# Interface substitutions in a nanobody against a Streptomyces carrier domain

The target is a carrier domain-containing protein from Streptomyces, and the sequence used may represent a single domain of it. The binding site is largely helical, with contributions from adjoining loops. The binder is a 123-residue nanobody (VHH).

Target sequence: MADNSVPQTFEELRAAVAGRVGLSPAEIGKEDSLFEVGLDSVTAQSLIGSWRRAGLDRPTHEFLDSPTLGGWWRLLAKG

Starting nanobody sequence: QVQLQESGGGLVQAGGSLRLSCTTSGLTFRILLMSWFRQAPGEEREFVGAIDLNTDLTDYADSVKGRFTISRDNAKNTFYLQMNSLKTEDTAVYYCAALVQEPTRPYRLEYYWGQGTQVTVSS

Predicted complex (target, then binder):
Amino acid sequence: MADNSVPQTFEELRAAVAGRVGLSPAEIGKEDSLFEVGLDSVTAQSLIGSWRRAGLDRPTHEFLDSPTLGGWWRLLAKG
Amino acid sequence: QVQLQESGGGLVQAGGSLRLSCTTSGLTFRILLMSWFRQAPGEEREFVGAIDLNTDLTDYADSVKGRFTISRDNAKNTFYLQMNSLKTEDTAVYYCAALVQEPTRPYRLEYYWGQGTQVTVSS
């Protein structure tokens, strides 16, 4: 079971996403579209939801509006 | 393809309540979020709130938290915005919006917008 706590570093975020899409972290660039690398929308919503259940106070729509590791990290680092 | 129609707007005195409805039709794609936005004359469109249709989590702008509530009735394909304790600064055209993943463009999500409904709060 992948850890569903809120990522504390960019590399933890990259690893969490890579695990969900079946890629190594090195295969996902910071500004790659997460949907293009294989993250489907249901998985994205569920991942964000798991972080919110673990205490993240950021709205889901902000993640879906900016679906890159860079965009998600900016939201996580401030939330 | 996805069509949204708002209703329920009108004139109300400050402190009053209104319930807006958003009915969806032509739905052949997955809707991820249903959102409400508003726009006052001469201002940019402002996020009001949203419900995630996969997780049922809701989000609200700080200016409306505790006063506005989003709910849905899946049997009627209808989403609601209950607006309580209305203030004159809530006066705006209110839009519902659906964030959709289209089957022919699965790599990006697109918003579809309704035509808007006017809410006017008088002092």

The site includes the target's nonpolar Phe35, Val42 and Leu64, polar Ser41, Gln45, Ser46 and His61, and charged Glu36, Asp40, Arg52 and Asp65. Numbering is sequential along each chain and follows no antibody scheme. All structures, and all judgements of whether binding rises, falls or holds, are computed rather than measured. Each trial modifies the template, meaning the best design so far, and is compared with it. Substitutions always refer to the nanobody.

## Trial 1. L32R/Y107L/L109P

With L32R/Y107L/L109P, predicted affinity is much lower, and the complex cannot be modelled reliably. In the template, Leu32 in CDR1 rests against target Ser41 and Gln45. In CDR3, Tyr107 lies on target Glu36, and Leu109 on target Phe35 and Leu64. Arginine adds length and charge, leucine removes an aromatic ring and proline constrains the backbone, so any of them could be responsible.

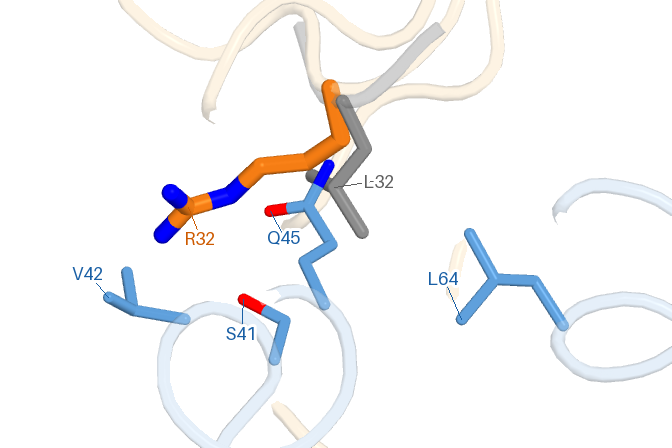
L32R near target Ser41, Val42, Gln45 and Leu64, overlaid on the template pose, with the old side chain gray, the new one orange and target residues blue. These views use one predicted model apiece and draw its polar contacts as dashes; the text counts only contacts that most of the models share.

## Trial 2. L57H/D59I/L109F

The L57H/D59I/L109F variant is a far poorer predicted binder, with no dependable docking arrangement. In the template's CDR2, Leu57 contacts target Gly49 and Arg52. Nanobody Asp59 forms a salt bridge with that arginine, lies against target Pro59 and hydrogen-bonds to the backbone of target Thr60. Isoleucine cannot supply these polar interactions, a plausible cost, although the two leucine replacements may also contribute.

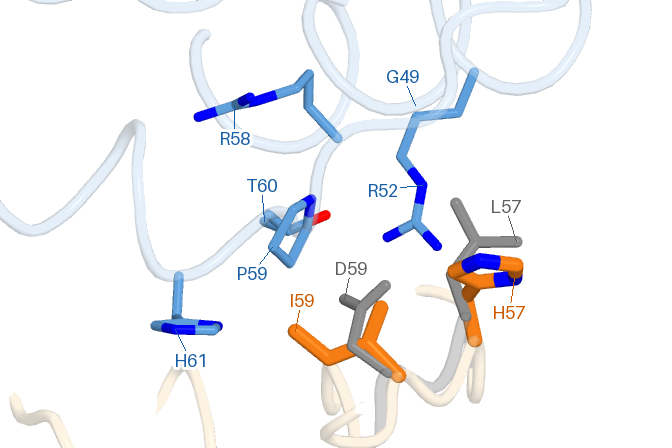
D59I and L57H, overlaid on the template pose, near target Gly49, Arg52, Pro59 and Thr60.

## Trial 3. D52L/L53R/L57M

D52L/L53R/L57M is expected to reduce affinity sharply, and the variant's placement is uncertain. All three positions are in CDR2. Nanobody Asp52 normally packs against and hydrogen-bonds to target Gln45, which Leu53 only grazes. Leucine at position 52 cannot make that side-chain bond, but its effect cannot be separated from the added charge at 53 or the more flexible methionine at 57.

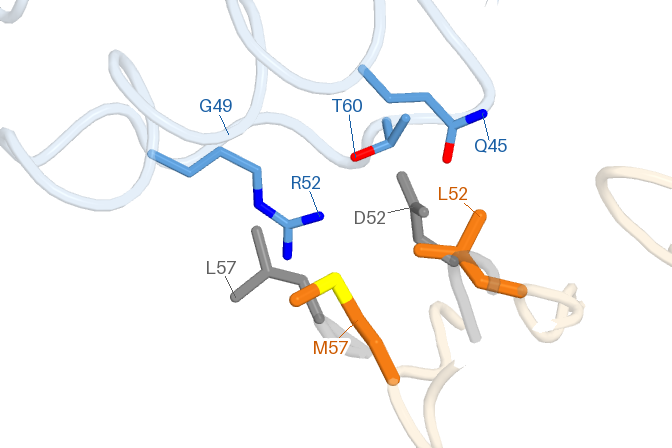
L57M and D52L with target Gln45, Gly49, Arg52 and Thr60.

## Trial 4. L57Q

The predicted effect of L57Q alone is strongly negative. No reliable complex emerges to compare with the template, where Leu57 covers target Gly49 and Arg52. Glycine leaves the helix surface exposed, and arginine has a nonpolar stem, so this patch probably suits a branched hydrocarbon better than a polar amide.

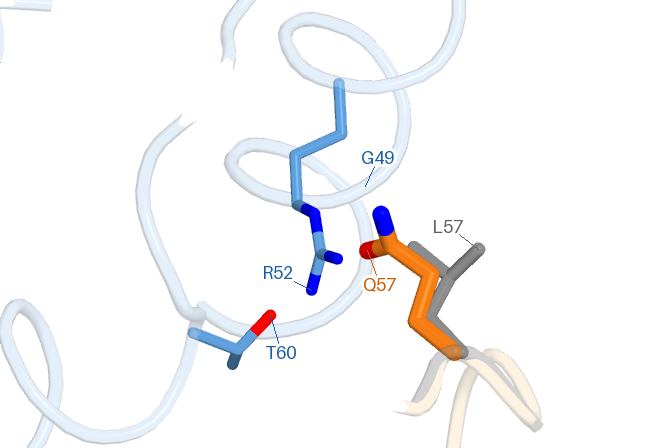
L57Q, overlaid on the template pose, beside target Gly49, Arg52 and Thr60.

## Trial 5. L32I/L53D/N54K

Under L32I/L53D/N54K, the modelled interaction gets much weaker, and the nanobody has no well-defined position. The template's Leu32 hydrogen-bonds to target Gln45 through its backbone, while Asn54 in CDR2 lies against Gln45 and hydrogen-bonds to target Ser46. The variant alters the branching at position 32 and introduces charges at 53 and 54. Crowding or poorly accommodated charge around the target's Gln45 could explain the result.

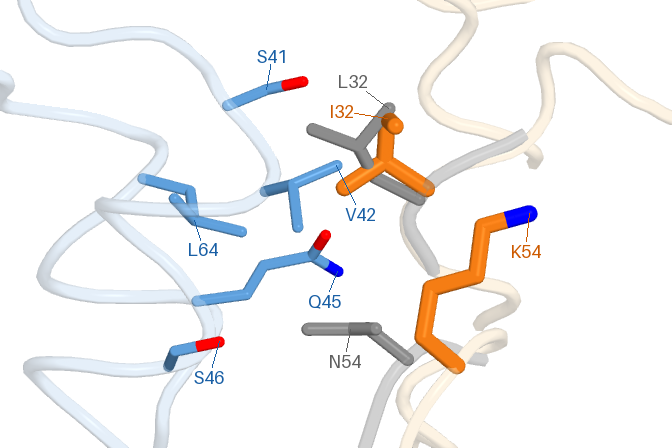
L32I and N54K, overlaid on the template pose, near target Ser41, Val42, Gln45 and Ser46.

## Trial 6. L57E

Predicted affinity is far lower with L57E, which yields no trustworthy binding geometry. Glutamate might seem a natural partner for target Arg52, but nanobody Asp59 already pairs with that residue in the template. As with glutamine, the likelier consequence is loss of the nonpolar cover that Leu57 gives target Gly49 and Arg52.

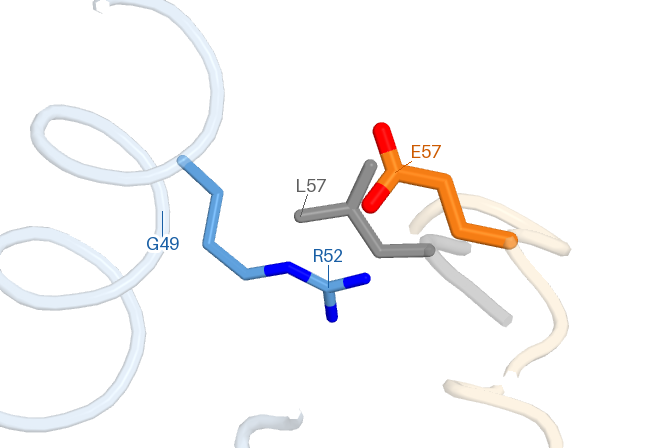
L57E beside target Gly49 and Arg52.

## Trial 7. L32I/D52N/P106Y

L32I/D52N/P106Y has a large negative predicted effect and leaves the binding mode unresolved. Nanobody Leu32 and Asp52 both engage target Gln45 in the template, whereas Pro106 in CDR3 only brushes target Phe35. Asparagine keeps the size of aspartate but swaps an acceptor oxygen for a donor group, and tyrosine adds bulk while freeing the loop backbone. L32I is shared with trial 5, but neither trial isolates it.

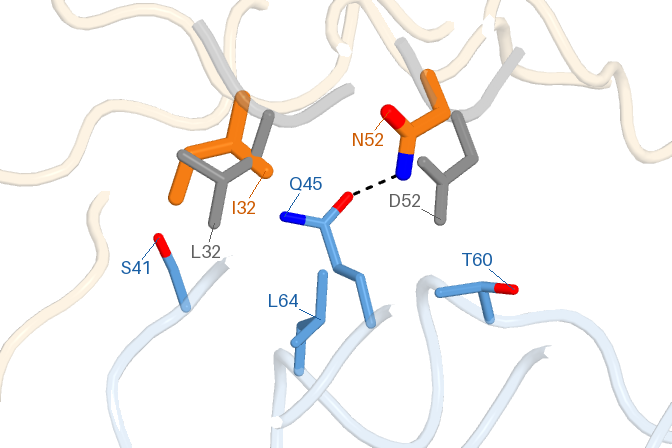
L32I and D52N with target Ser41, Gln45, Thr60 and Leu64.

## Trial 8. D52Y

D52Y makes the nanobody a much poorer predicted binder, and no credible complex is obtained. A large ring replaces the short carboxylate that hydrogen-bonds to target Gln45. Taken with the leucine and asparagine variants, which carry other changes too, this suggests that the position depends on both the compactness and the bonding pattern of aspartate.

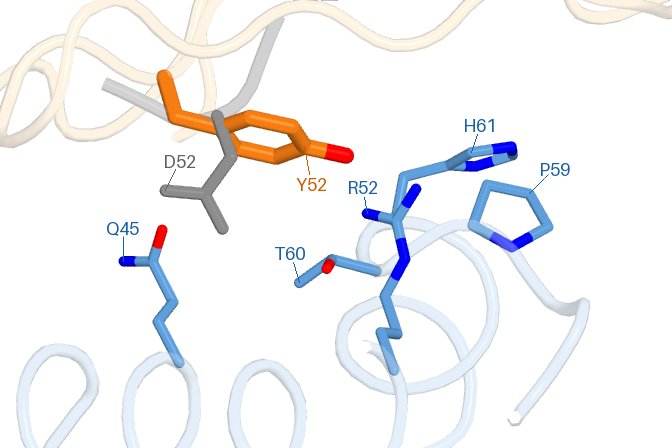
D52Y among target Gln45, Arg52, Pro59, Thr60 and His61.

## Trial 9. Y107H

Y107H is expected to enhance affinity. Tyr107 in CDR3 simply lies against target Glu36. Histidine retains that contact, also packs against target Phe35 and hydrogen-bonds to its backbone. The smaller ring, with its polar nitrogens, appears better placed to reach the target main chain while still offering a flat packing surface. This variant becomes the template.

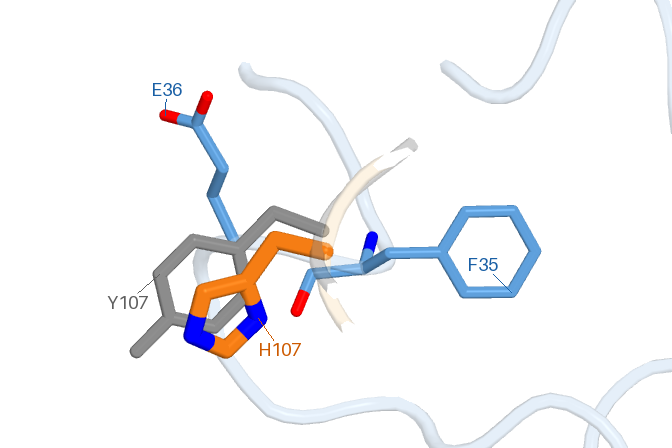
Y107H beside target Phe35 and Glu36.

## Trial 10. L32V/N54Y/Q101E

Predicted affinity is higher with L32V/N54Y/Q101E. In the current template, Asn54 contacts target Gln45 and hydrogen-bonds to target Ser46 and the backbone of target Val42. Tyr54 gives up these bonds and instead packs across all three residues. Val32 keeps the packing and backbone bond to target Gln45 but loses contact with target Ser41. In CDR3, Glu101 hydrogen-bonds to that serine, as Gln101 does.

Broader coverage of the helix by the aromatic ring is a reasonable explanation, though no substitution can be credited individually. All three are carried forward.

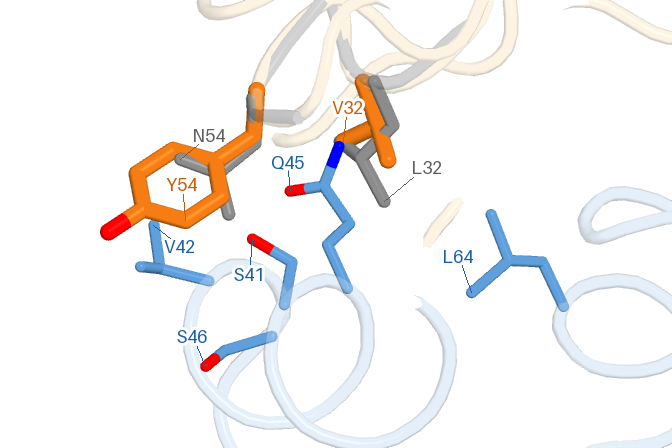
N54Y and L32V with target Ser41, Val42, Gln45 and Ser46.

## Trial 11. Y54V/T58L/P106R

The modelled interaction gets weaker with Y54V/T58L/P106R. Val54 still meets target Val42 and Gln45 but, unlike tyrosine, does not reach target Ser46. Leu58 in CDR2 preserves the bond that Thr58 makes to target Arg52, consistent with its coming from the backbone. Neither proline nor arginine at position 106 holds a stable contact here. Reduced coverage at position 54 is the visible difference and a possible cause. The template is retained.

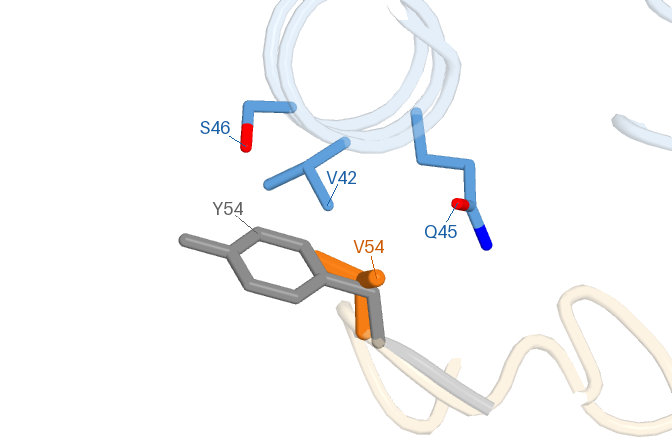
Y54V beside target Val42, Gln45 and Ser46.

## Trial 12. R30Q/P103R/P106R

The R30Q/P103R/P106R variant is a better predicted binder. In CDR3, neither proline maintains a target contact, whereas Arg106 forms a salt bridge with target Glu36 and Arg103 lightly touches target Asp40. In CDR1, Gln30 gives up Arg30's packing on target Val42 and its hydrogen bonds to target Ser41 and Gln45.

Other nanobody residues also adjust. Val32 now contacts target Ser41, Glu101 gains a bond to the backbone of that serine, and Thr55 meets target Gln45, while His107 leaves target Glu36. Positive charge facing this acidic patch plausibly helps. However, P106R makes no salt bridge in trial 11, so its role seems to depend on the surrounding changes. The variant is adopted as the template.

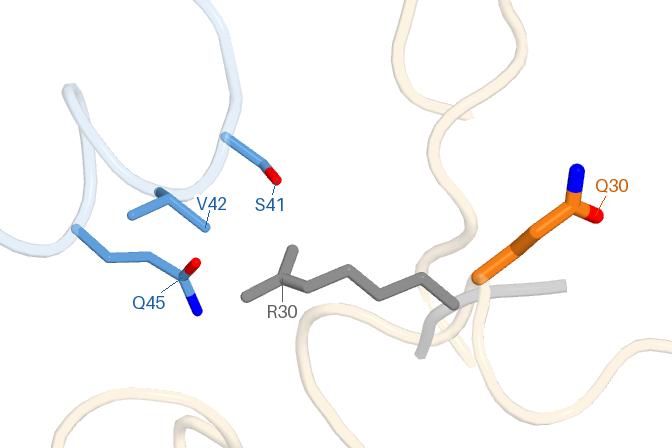
R30Q near target Ser41, Val42 and Gln45.

## Trial 13. D59P/L109I/Y111W

For D59P/L109I/Y111W, the predicted effect is strongly negative, and the docking is indeterminate. Proline removes the carboxylate that pairs with target Arg52. Isoleucine reshapes the side chain facing target Phe35 and Leu64. Tryptophan lacks the hydroxyl of Tyr111, a CDR3 residue that packs against and hydrogen-bonds to target Asp65. Several separate anchors change together, so the loss cannot be assigned to one.

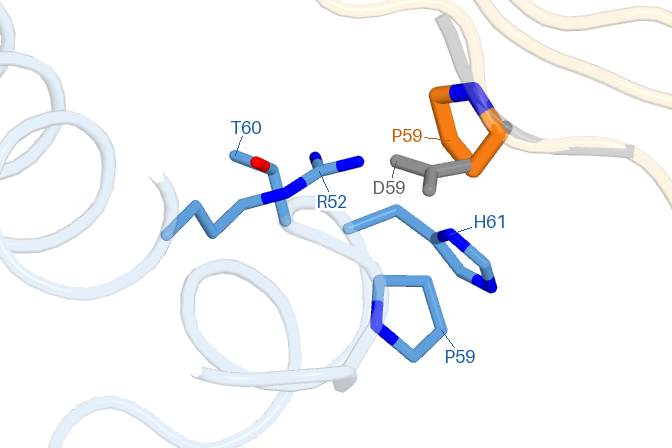
D59P, overlaid on the template pose, near target Arg52, Pro59, Thr60 and His61.

## Trial 14. E101Y/R103Y/L109F

A large reduction in affinity is expected from E101Y/R103Y/L109F, for which no convincing complex is found. The template's Glu101 nestles against target Ser41, bonding to both its side chain and its backbone, and tyrosine is unlikely to reproduce that geometry. The variant also removes the positive charge near target Asp40 and enlarges the residue facing target Phe35 and Leu64.

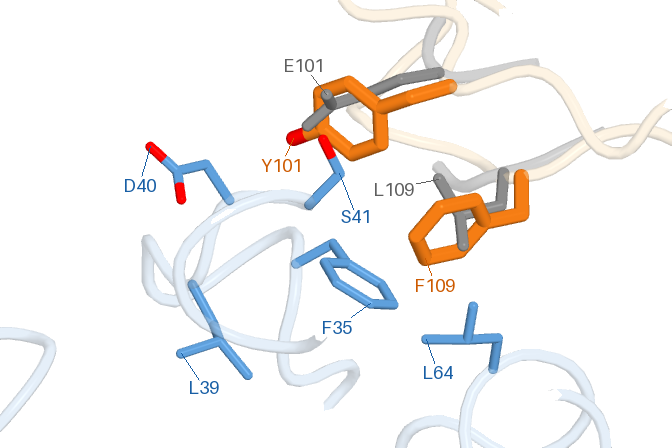
L109F and E101Y with target Phe35, Asp40, Ser41 and Leu64.

## Trial 15. E101Y/R103Y/L109T

E101Y/R103Y/L109T likewise gives much lower predicted affinity and no settled binding mode. Threonine is smaller and more polar than the leucine that contacts target Phe35 and Leu64. Because the outcome resembles trial 14 despite a very different residue at 109, the shared tyrosines may be sufficient to explain it. Alternatively, position 109 may tolerate neither replacement.

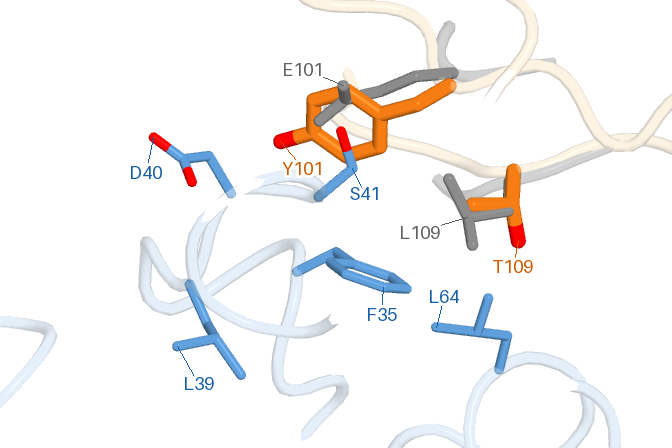
E101Y and L109T with target Phe35, Asp40, Ser41 and Leu64.

## Trial 16. L33I/L99D/R103F

With L33I/L99D/R103F, the modelled interaction gets far weaker, and the nanobody cannot be positioned with confidence. In the template, Leu33 in CDR1 rests on target His61, and Leu99 in CDR3 on target Leu64. Aspartate at 99 would put a charge against a hydrophobic side chain, close to the target's acidic Asp65. This is a likely penalty, although altered branching at 33 and the loss of arginine at 103 may add to it.

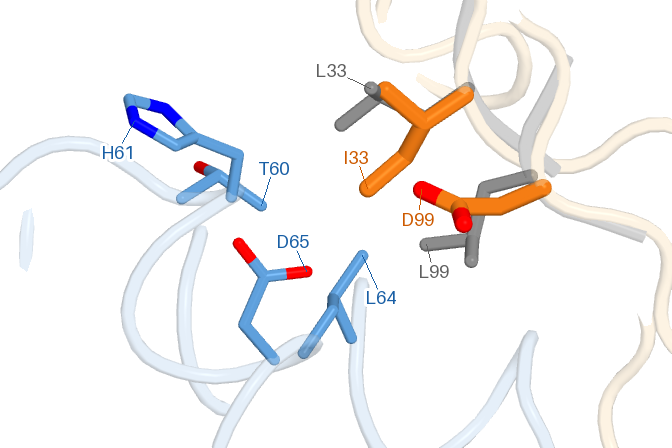
L33I and L99D, overlaid on the template pose, near target Thr60, His61, Leu64 and Asp65.

## Trial 17. E101K

E101K alone is expected to reduce affinity greatly. Lysine makes only marginal contact with target Ser41 and loses the side-chain and backbone bonds that glutamate forms there. The disturbance spreads: nanobody Arg106 loses its salt bridge to target Glu36, His107 leaves target Asp40, and Thr55 leaves target Gln45. Despite the acidic target residues nearby, this position seems to need a hydrogen-bond acceptor of the right reach, which glutamine and glutamate both provide.

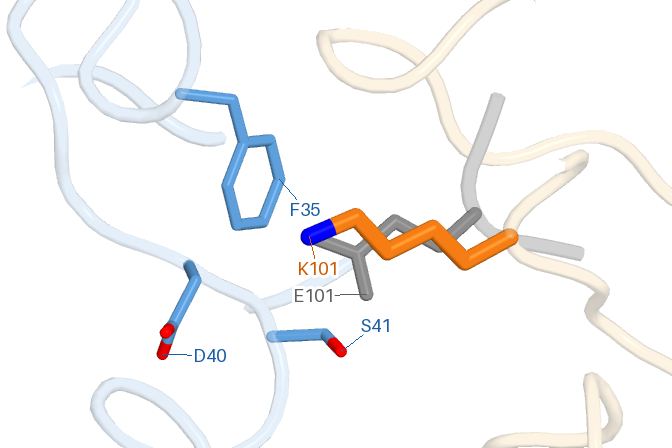
E101K near target Phe35, Asp40 and Ser41.

## Final design

The best design is the trial 12 variant, which carries R30Q/L32V/N54Y/Q101E/P103R/P106R/Y107H. Its predicted affinity is much higher than that of the starting nanobody, and its interface is modelled with confidence.

Final nanobody sequence: QVQLQESGGGLVQAGGSLRLSCTTSGLTFQIVLMSWFRQAPGEEREFVGAIDLYTDLTDYADSVKGRFTISRDNAKNTFYLQMNSLKTEDTAVYYCAALVEERTRRHRLEYYWGQGTQVTVSS

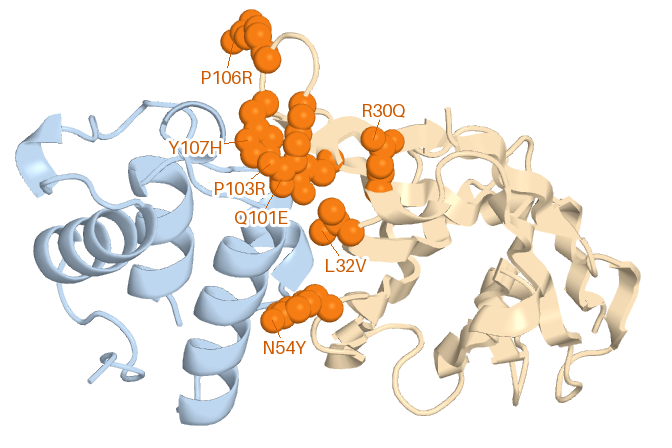
The whole final complex, with the target pale blue, the nanobody pale orange and side chains that differ from the start shown as orange spheres.

## What the predictions favor

Along the target helix running from Ser41 to Arg52, the predictions favor a mixture of short polar anchors and nonpolar cover. Single substitutions give the clearest support for nanobody Asp52 at target Gln45, Leu57 against target Arg52, and an acceptor such as Glu101 at target Ser41. Evidence from combined changes also supports a compact Val32, an aromatic Tyr54 spanning target Val42, Gln45 and Ser46, and an acidic Asp59 paired with target Arg52.

At the target's Phe35, Glu36 and Asp40, the models prefer histidine to tyrosine at nanobody position 107, where it bonds to the target backbone. Arg106 can add a salt bridge to target Glu36 in a suitable context. The remaining surface is met by nanobody Leu99 and Leu109 on target Leu64, Leu33 and framework Phe47 on target His61, and Tyr111 on target Asp65, although none of these is tested alone.

The predictions argue most directly against a polar or acidic side chain at nanobody position 57, a bulky ring at 52 and lysine at 101. Charge appears useful only where the local geometry suits it, and an opposite charge nearby on the target is not reason enough to give up existing packing or hydrogen bonds.